The target is an IPT/TIG domain-containing protein from Actinomycetes.

Target sequence: MPVRVTTPGGTSNGESFTYSASLPPKLVAVTPQSARTGDTIVIFGCKVNRARSVAFGGHPAESFTVLSDNVILAVVPSGTGTVPVTVTTPAGTSNPVRFTYT

Starting nanobody, numbered sequentially: QVQLQESGGGLVQAGGSLRLSCAGSGRLSDLYVVAWFRQAPGKEREFVSSIEMSDGSAVYRDSVKGRFTIARDNAANAVYLQMNSLKPEDTAVYYCAAYSLRLKTLYWGQGTQVTVSS

This is the structural model for those sequences.
Amino acid sequence: MPVRVTTPGGTSNGESFTYSASLPPKLVAVTPQSARTGDTIVIFGCKVNRARSVAFGGHPAESFTVLSDNVILAVVPSGTGTVPVTVTTPAGTSNPVRFTYT
Amino acid sequence: QVQLQESGGGLVQAGGSLRLSCAGSGRLSDLYVVAWFRQAPGKEREFVSSIEMSDGSAVYRDSVKGRFTIARDNAANAVYLQMNSLKPEDTAVYYCAAYSLRLKTLYWGQGTQVTVSS
Repeated sequence: MPVRVTTPGGTSNGESFTYSASLPPKLVAVTPQSARTGDTIVIFGCKVNRARSVAFGGHPAESFTVLSDNVILAVVPSGTGTVPVTVTTPAGTSNPVRFTYT
Repeated sequence: QVQLQESGGGLVQAGGSLRLSCAGSGRLSDLYVVAWFRQAPGKEREFVSSIEMSDGSAVYRDSVKGRFTIARDNAANAVYLQMNSLKPEDTAVYYCAAYSLRLKTLYWGQGTQVTVSS
């Protein structure tokens, strides 16, 4: 005979205020737009302050540093060709910006 | 430490032009990148343009391409943003920002107001 455990009391009708707090990052540009593995590039955008990862064609950056909610430095990982650069925060993954390996 | 100061803002009619200057207390040519951002009331700060100080390579947000030109003048120790064909939606406080690889620090200026009237 199964026993159903009631979840904690506080019925949450507060979801209406939580949905406004989280927007994914948006990327605008990178500079330089082409570079080699191991070079540092700058990523410009908004809502990047909580970045958890930076990806180049799905491959994680060697490292990255969040300088502000608008600026990330990233070290280019191994790769070739032209790939999308994206930033992921708890709120989601950004639009892509193109970067080309030289 | 680098201190940045913007100048050249003001009131201009739609279709007009302004040239913003970013001056630094230190040599700007020693920095990695200098960039312009802008912020309208009630909106988040947004990237406008950047220039790589080593070679003068410039990057622009799409909405300003063809209208704005960023340039450096190392002799004058300044970075300029030439803004042509201005639109009311360009109205904002414009900020100069600069990154030093050596100091691993991002510097911000205090801003200059640009107002484009229709």

Every structure here is predicted, and every binding outcome is computed from those structures rather than measured.

## Trial 1

How does the E52I, Y99K, L106T variant stack up against the starting design? The binder's Glu52 grazes target Pro32, its Tyr99 packs against target Leu67 and Leu73, and its Leu106 against target Leu67 and Val71.

It is predicted to fall far behind, with no reliable placement on the target. Putting polar side chains at two hydrophobic contacts may be responsible.

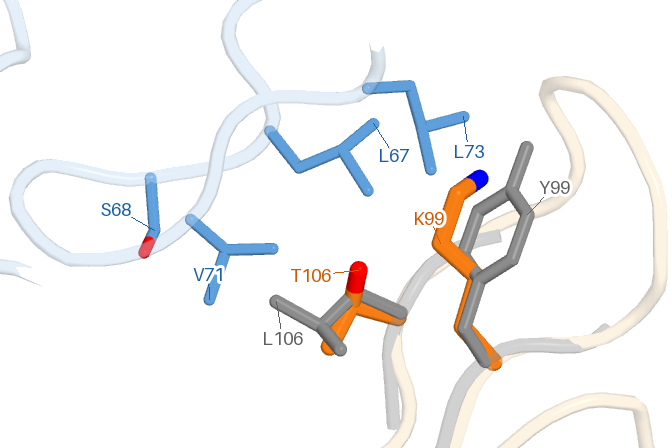
Y99K and L106T, overlaid on the earlier pose near target Leu67, Val71 and Leu73, with old side chains gray, new ones orange and target residues blue. Throughout, dashed lines are the polar contacts of just the one model drawn; the text counts only contacts that most of the models share.

## Trial 2

Does Y32L with Y99K sacrifice binding strength? Binder Tyr32 hydrogen-bonds to the backbone of target Thr40 and touches target Val42; binder Tyr99 meets target Leu67 and Leu73.

Yes, predicted strength drops. Leu32 only brushes the target, while Lys99 lies against target Val42 and Leu73, a greasy setting that probably suits its charge poorly.

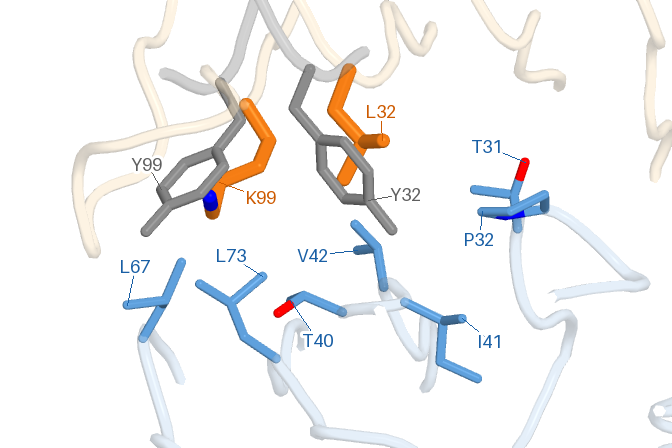
Y32L and Y99K near target Thr40, Val42 and Leu73.

## Trial 3

Should we expect Y32L, E52Y and R102S to boost binding? Binder Tyr32 contacts target Thr40 and Val42, binder Glu52 skims target Pro32, and binder Arg102 has no lasting contact.

Yes, a large boost is predicted, making this the incumbent. Tyr52 covers target Thr31 and Pro32 and hydrogen-bonds to the Thr40 backbone, and binder Ser50 gains a hydrogen bond to target Thr31. Leu32 and Ser102 touch little or nothing, so the new ring is a plausible, though unisolated, cause.

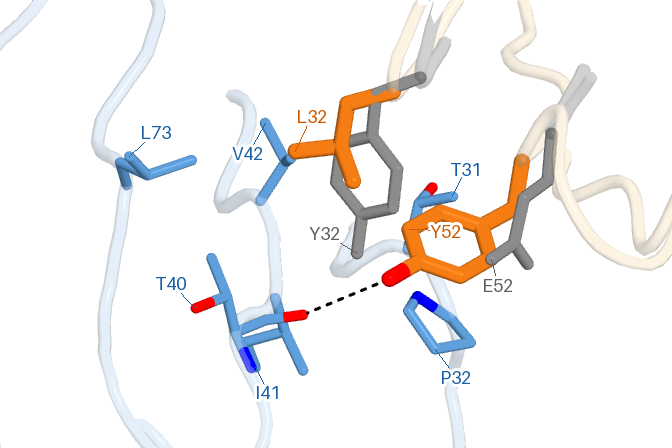
Y32L and E52Y near target Thr31, Pro32 and Thr40.

## Trial 4

How does the Y52L, Y99M variant bind compared with the incumbent? Binder Tyr52 contacts target Thr31, Pro32 and Thr40, while binder Tyr99 rests on target Leu67 and Leu73.

It is predicted to bind more tightly and takes over. Leu52 keeps only target Pro32, but Met99 reaches target Val42, Phe44 and Val71, and binder Leu101 and Lys104 gain contacts. Flexible, nonpolar methionine may fit this hydrophobic patch better than a rigid ring.

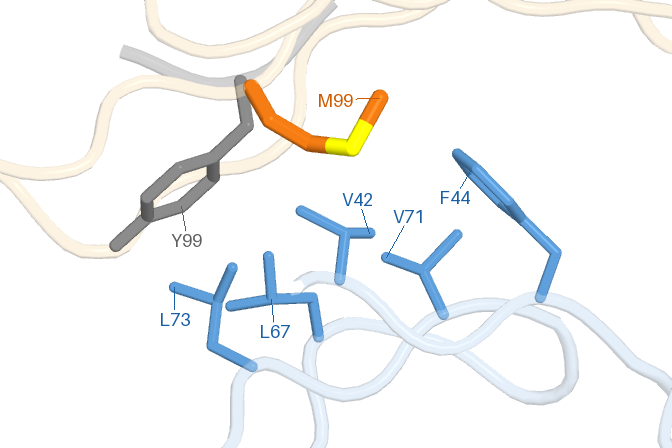
Y99M near target Val42, Phe44 and Val71.

## Trial 5

Before we order V59I with L106Y, does the pair hurt binding? Binder Val59 lightly touches target Ala29, Val30 and Thr31; binder Leu106 sits against target Leu67 and Val71.

Yes, predicted binding suffers badly. Ile59 meets target Thr31, and Tyr106 trades target Val71 for Ser68. Binder Met99 and Lys104 also lose contacts, suggesting that the bulky ring unsettles CDR3.

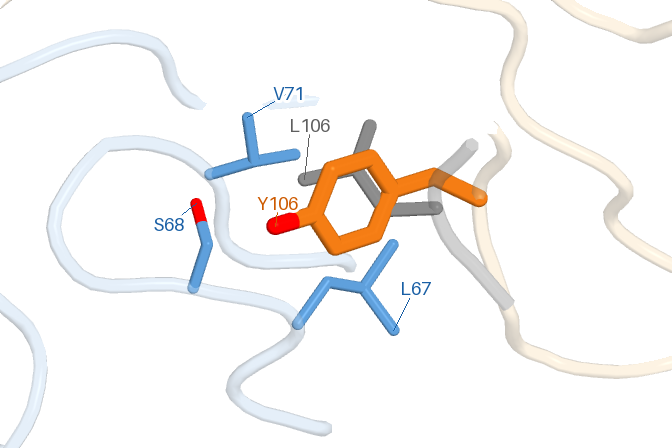
L106Y near target Leu67, Ser68 and Val71.

## Trial 6

Where do S50E, M99V and L106N stand against the incumbent? Binder Ser50 touches target Phe44, binder Met99 target Val42, Phe44 and Val71, and binder Leu106 target Leu67 and Val71.

They fall far behind in predicted binding. Asn106 hydrogen-bonds to target Ser68, but neither it nor Val99 reaches target Val71, and Glu50 puts a charge beside target Phe44. Poorer hydrophobic packing probably outweighs the new bond.

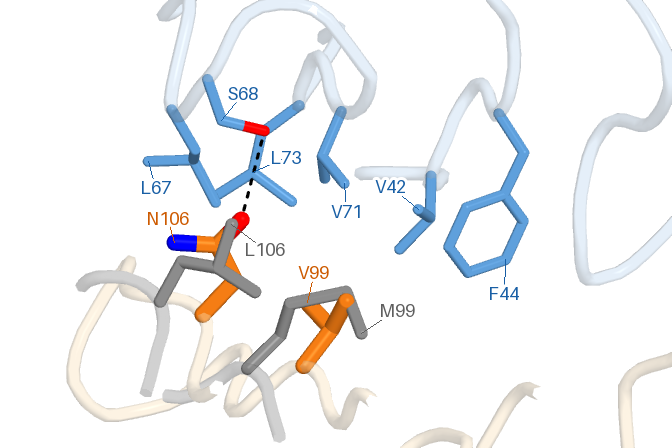
M99V and L106N near target Phe44, Ser68 and Val71.

## Trial 7

Do S57A, M99Y and T105Y cost binding strength? Binder Ser57 has no stable contact, binder Met99 lies on target Val42, Phe44 and Val71, and binder Thr105 grazes target Leu67.

Yes, the prediction is weaker. Ala57 and Tyr105 make no steady contact, and Tyr99 returns to target Leu67 and Leu73. Leaving methionine's patch is the likeliest cost.

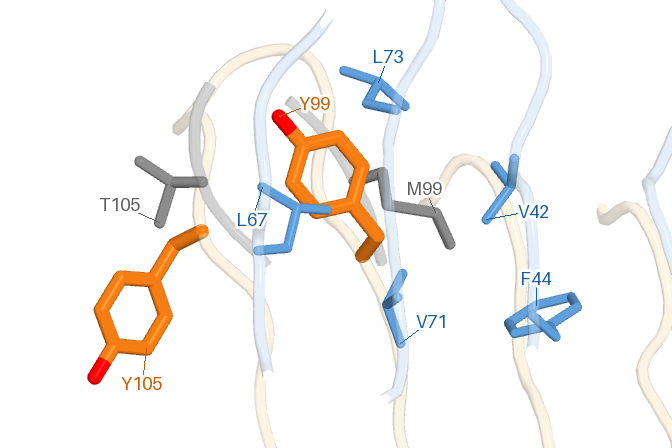
M99Y and T105Y near target Val42, Phe44, Leu67 and Leu73.

## Trial 8

Is a boost likely from S50F, T105K and L106P? Binder Ser50 meets target Phe44, binder Thr105 brushes target Leu67, and binder Leu106 contacts target Leu67 and Val71.

No, a decline is predicted, and the binder sits differently. Phe50 still meets target Phe44, Lys105 skims target Thr65 and Leu73, and Pro106 exchanges target Val71 for Leu73. Either a bulkier residue 50 or a proline-constrained loop could cause the shift.

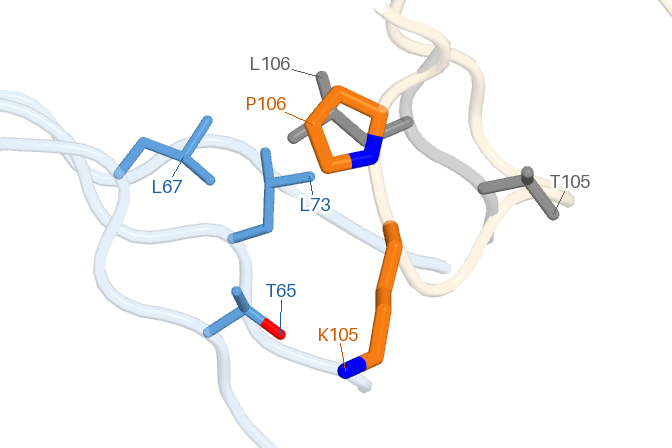
L106P and T105K near target Thr65, Leu67 and Leu73, with the old binder overlaid on the new pose.

## Trial 9

How does binding compare after L52Y and L101Q? Binder Leu52 rests on target Pro32, and binder Leu101 on target Thr40.

The variant is predicted to bind more tightly and becomes the incumbent. Tyr52 stays on target Pro32, while Gln101 adds a hydrogen bond to target Thr40, whose hydroxyl suits an amide partner. Binder Leu32 and Val33 also gain packing, so both substitutions may help.

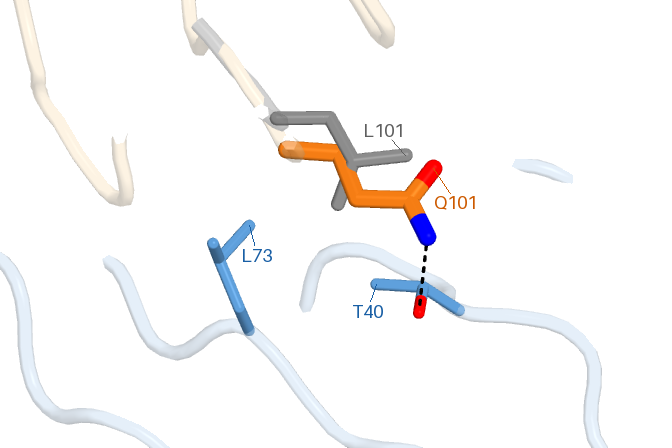
L101Q near target Thr40 and Leu73.

## Trial 10

Would ordering A35L with K104D mean giving up binding? Binder Ala35 sits against target Phe44, and binder Lys104 lies along target Thr65 and Leu73.

Yes, predicted binding suffers greatly, and no dependable pose emerges. Leucine may crowd target Phe44, while aspartate lacks lysine's long nonpolar stem.

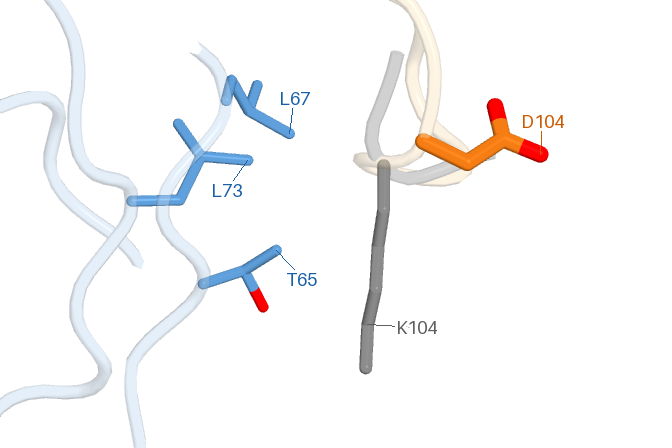
K104D near target Thr65, Leu67 and Leu73.

## Trial 11

How do V33N, I51T and Q101N measure up? Binder Val33 contacts target Thr31, Val42 and Phe44, binder Ile51 grazes target Thr31, and binder Gln101 hydrogen-bonds to target Thr40.

They trail the incumbent in predicted binding. Asn101 keeps the bond, but Thr51 has no steady contact, Asn33 retains only target Val42, and binder Ser50 loses target Thr31. Valine's nonpolar packing is probably missed.

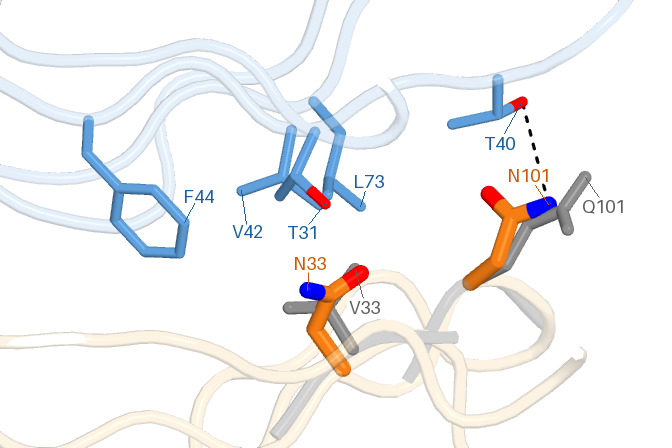
V33N and Q101N near target Thr31, Thr40, Val42 and Phe44.

## Trial 12

Does V33M with S57F give up strength? Binder Val33 nestles among target Thr31, Val42 and Phe44; binder Ser57 just reaches target Pro32.

Yes, the predicted loss is large. Met33 loses target Thr31, which Phe57 only grazes. Binder Leu32 loses its packing and binder Ser50 its hydrogen bond, suggesting that position 33 needs compactness as well as hydrophobicity.

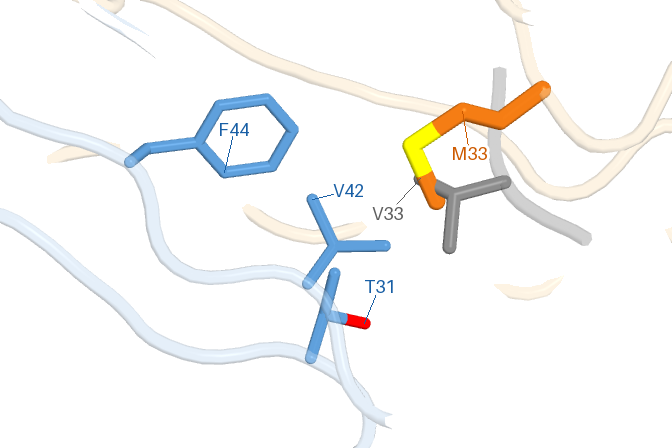
V33M near target Thr31, Val42 and Phe44.

## Trial 13

Can we expect a boost from I51M, Y52K and S57D? Binder Ile51 skims target Thr31, while binder Tyr52 packs against target Pro32 and binder Ser57 brushes it.

No, a steep decline is predicted, with no trustworthy pose. Replacing a ring and adding charges beside the nonpolar proline may be the problem.

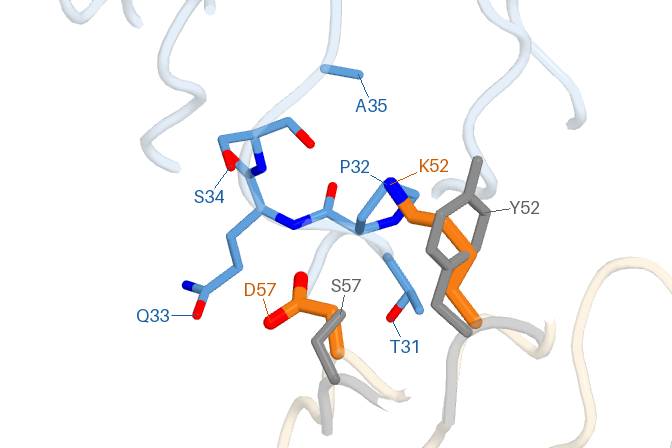
Y52K and S57D, overlaid on the earlier pose near target Thr31, Pro32 and Gln33.

## Trial 14

How does the Y52L, Q101R variant bind relative to the incumbent? Binder Tyr52 lies on target Pro32, and binder Gln101 hydrogen-bonds to target Thr40.

It is predicted to bind more weakly. Leu52 and Arg101 still touch those partners, but the hydrogen bond disappears. That loss, the added charge or the smaller residue 52 could each contribute.

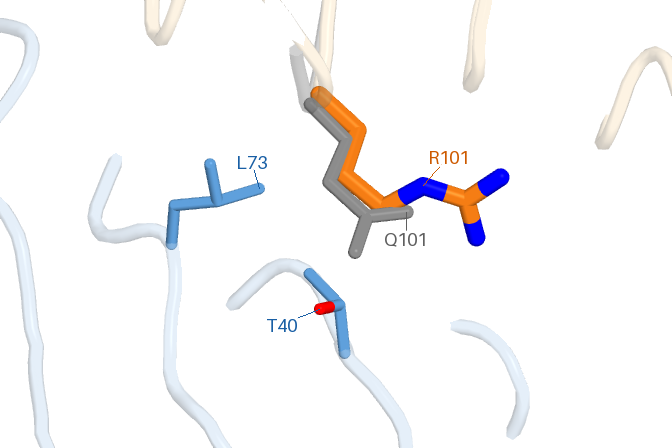
Q101R near target Thr40 and Leu73.

## Trial 15

Before we order V33Y, M99F and K104F, do they harm binding? Binder Val33 touches target Thr31, Val42 and Phe44, binder Met99 target Val42, Phe44 and Val71, and binder Lys104 target Thr65 and Leu73.

Yes, predicted binding suffers severely. Phe104 keeps lysine's partners, but Tyr33 loses target Thr31, and Phe99 shifts to target Leu67 and Leu73, as tyrosine does there. Rings at 33 and 99 seem too bulky for the patch around target Phe44.

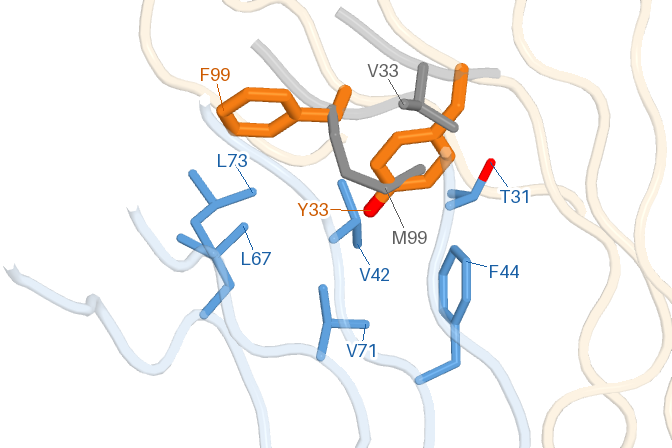
M99F and V33Y near target Val42, Phe44, Leu67 and Leu73.

## Trial 16

How does the L32Y, Q101L, S102R variant stack up? Binder Leu32 contacts target Thr40 and Val42, binder Gln101 hydrogen-bonds to target Thr40, and binder Ser102 has no persistent contact.

Predicted binding is roughly level, so the incumbent stays. Leu101 touches target Thr40 without a hydrogen bond, while Tyr32 gains one to that residue's backbone, perhaps compensating. Arg102 makes no steady contact.

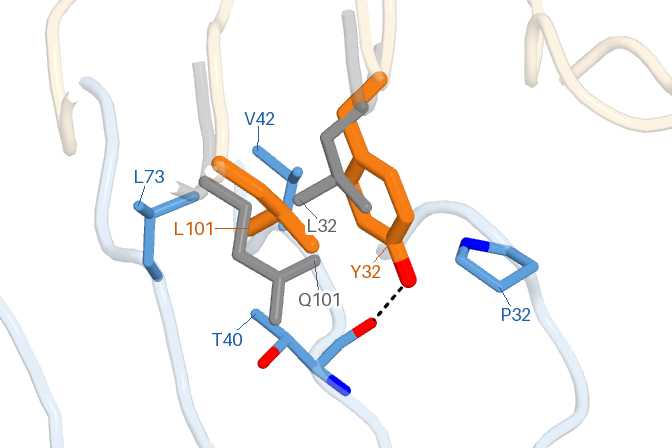
L32Y and Q101L near target Thr40 and Val42.

## What the target wants

The best design comes from trial 9. It carries Y32L, E52Y, Y99M, L101Q and R102S, and is predicted to bind far better than the start, with a confidently modelled interface.

Final sequence: QVQLQESGGGLVQAGGSLRLSCAGSGRLSDLLVVAWFRQAPGKEREFVSSIYMSDGSAVYRDSVKGRFTIARDNAANAVYLQMNSLKPEDTAVYYCAAMSQSLKTLYWGQGTQVTVSS

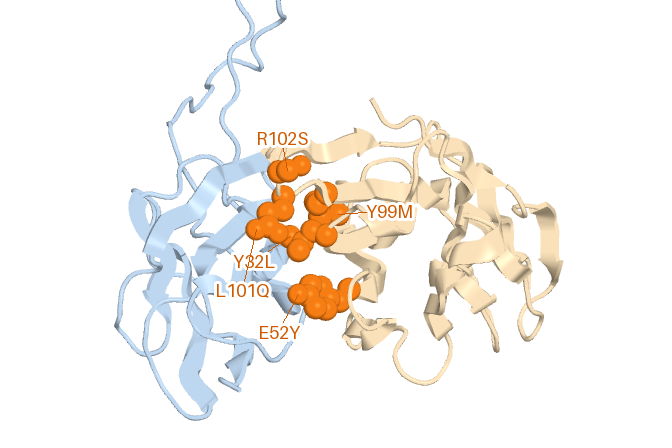
The final complex, with the target pale blue, the binder pale orange and side chains that differ from the start as orange spheres.

The predictions favor close nonpolar packing on the target's Val42, Phe44, Leu67, Val71 and Leu73. On the binder, that means compact Val33 and Ala35, flexible Met99, Leu106, the long stem of Lys104, and framework Phe37 and Phe47.

Around this patch, they favor binder Tyr52 on target Pro32, small Ser50 hydrogen-bonded to target Thr31, and a hydrogen bond to target Thr40, from binder Gln101 or perhaps Tyr32. Binder Glu44 forms a salt bridge with target Lys47, though it is never varied.

They disfavor bulk at binder positions 33 and 35, rings or lysine at 99, charge at 50 or 52, and replacing Leu106. Because every trial combines substitutions, each of these preferences remains an inference.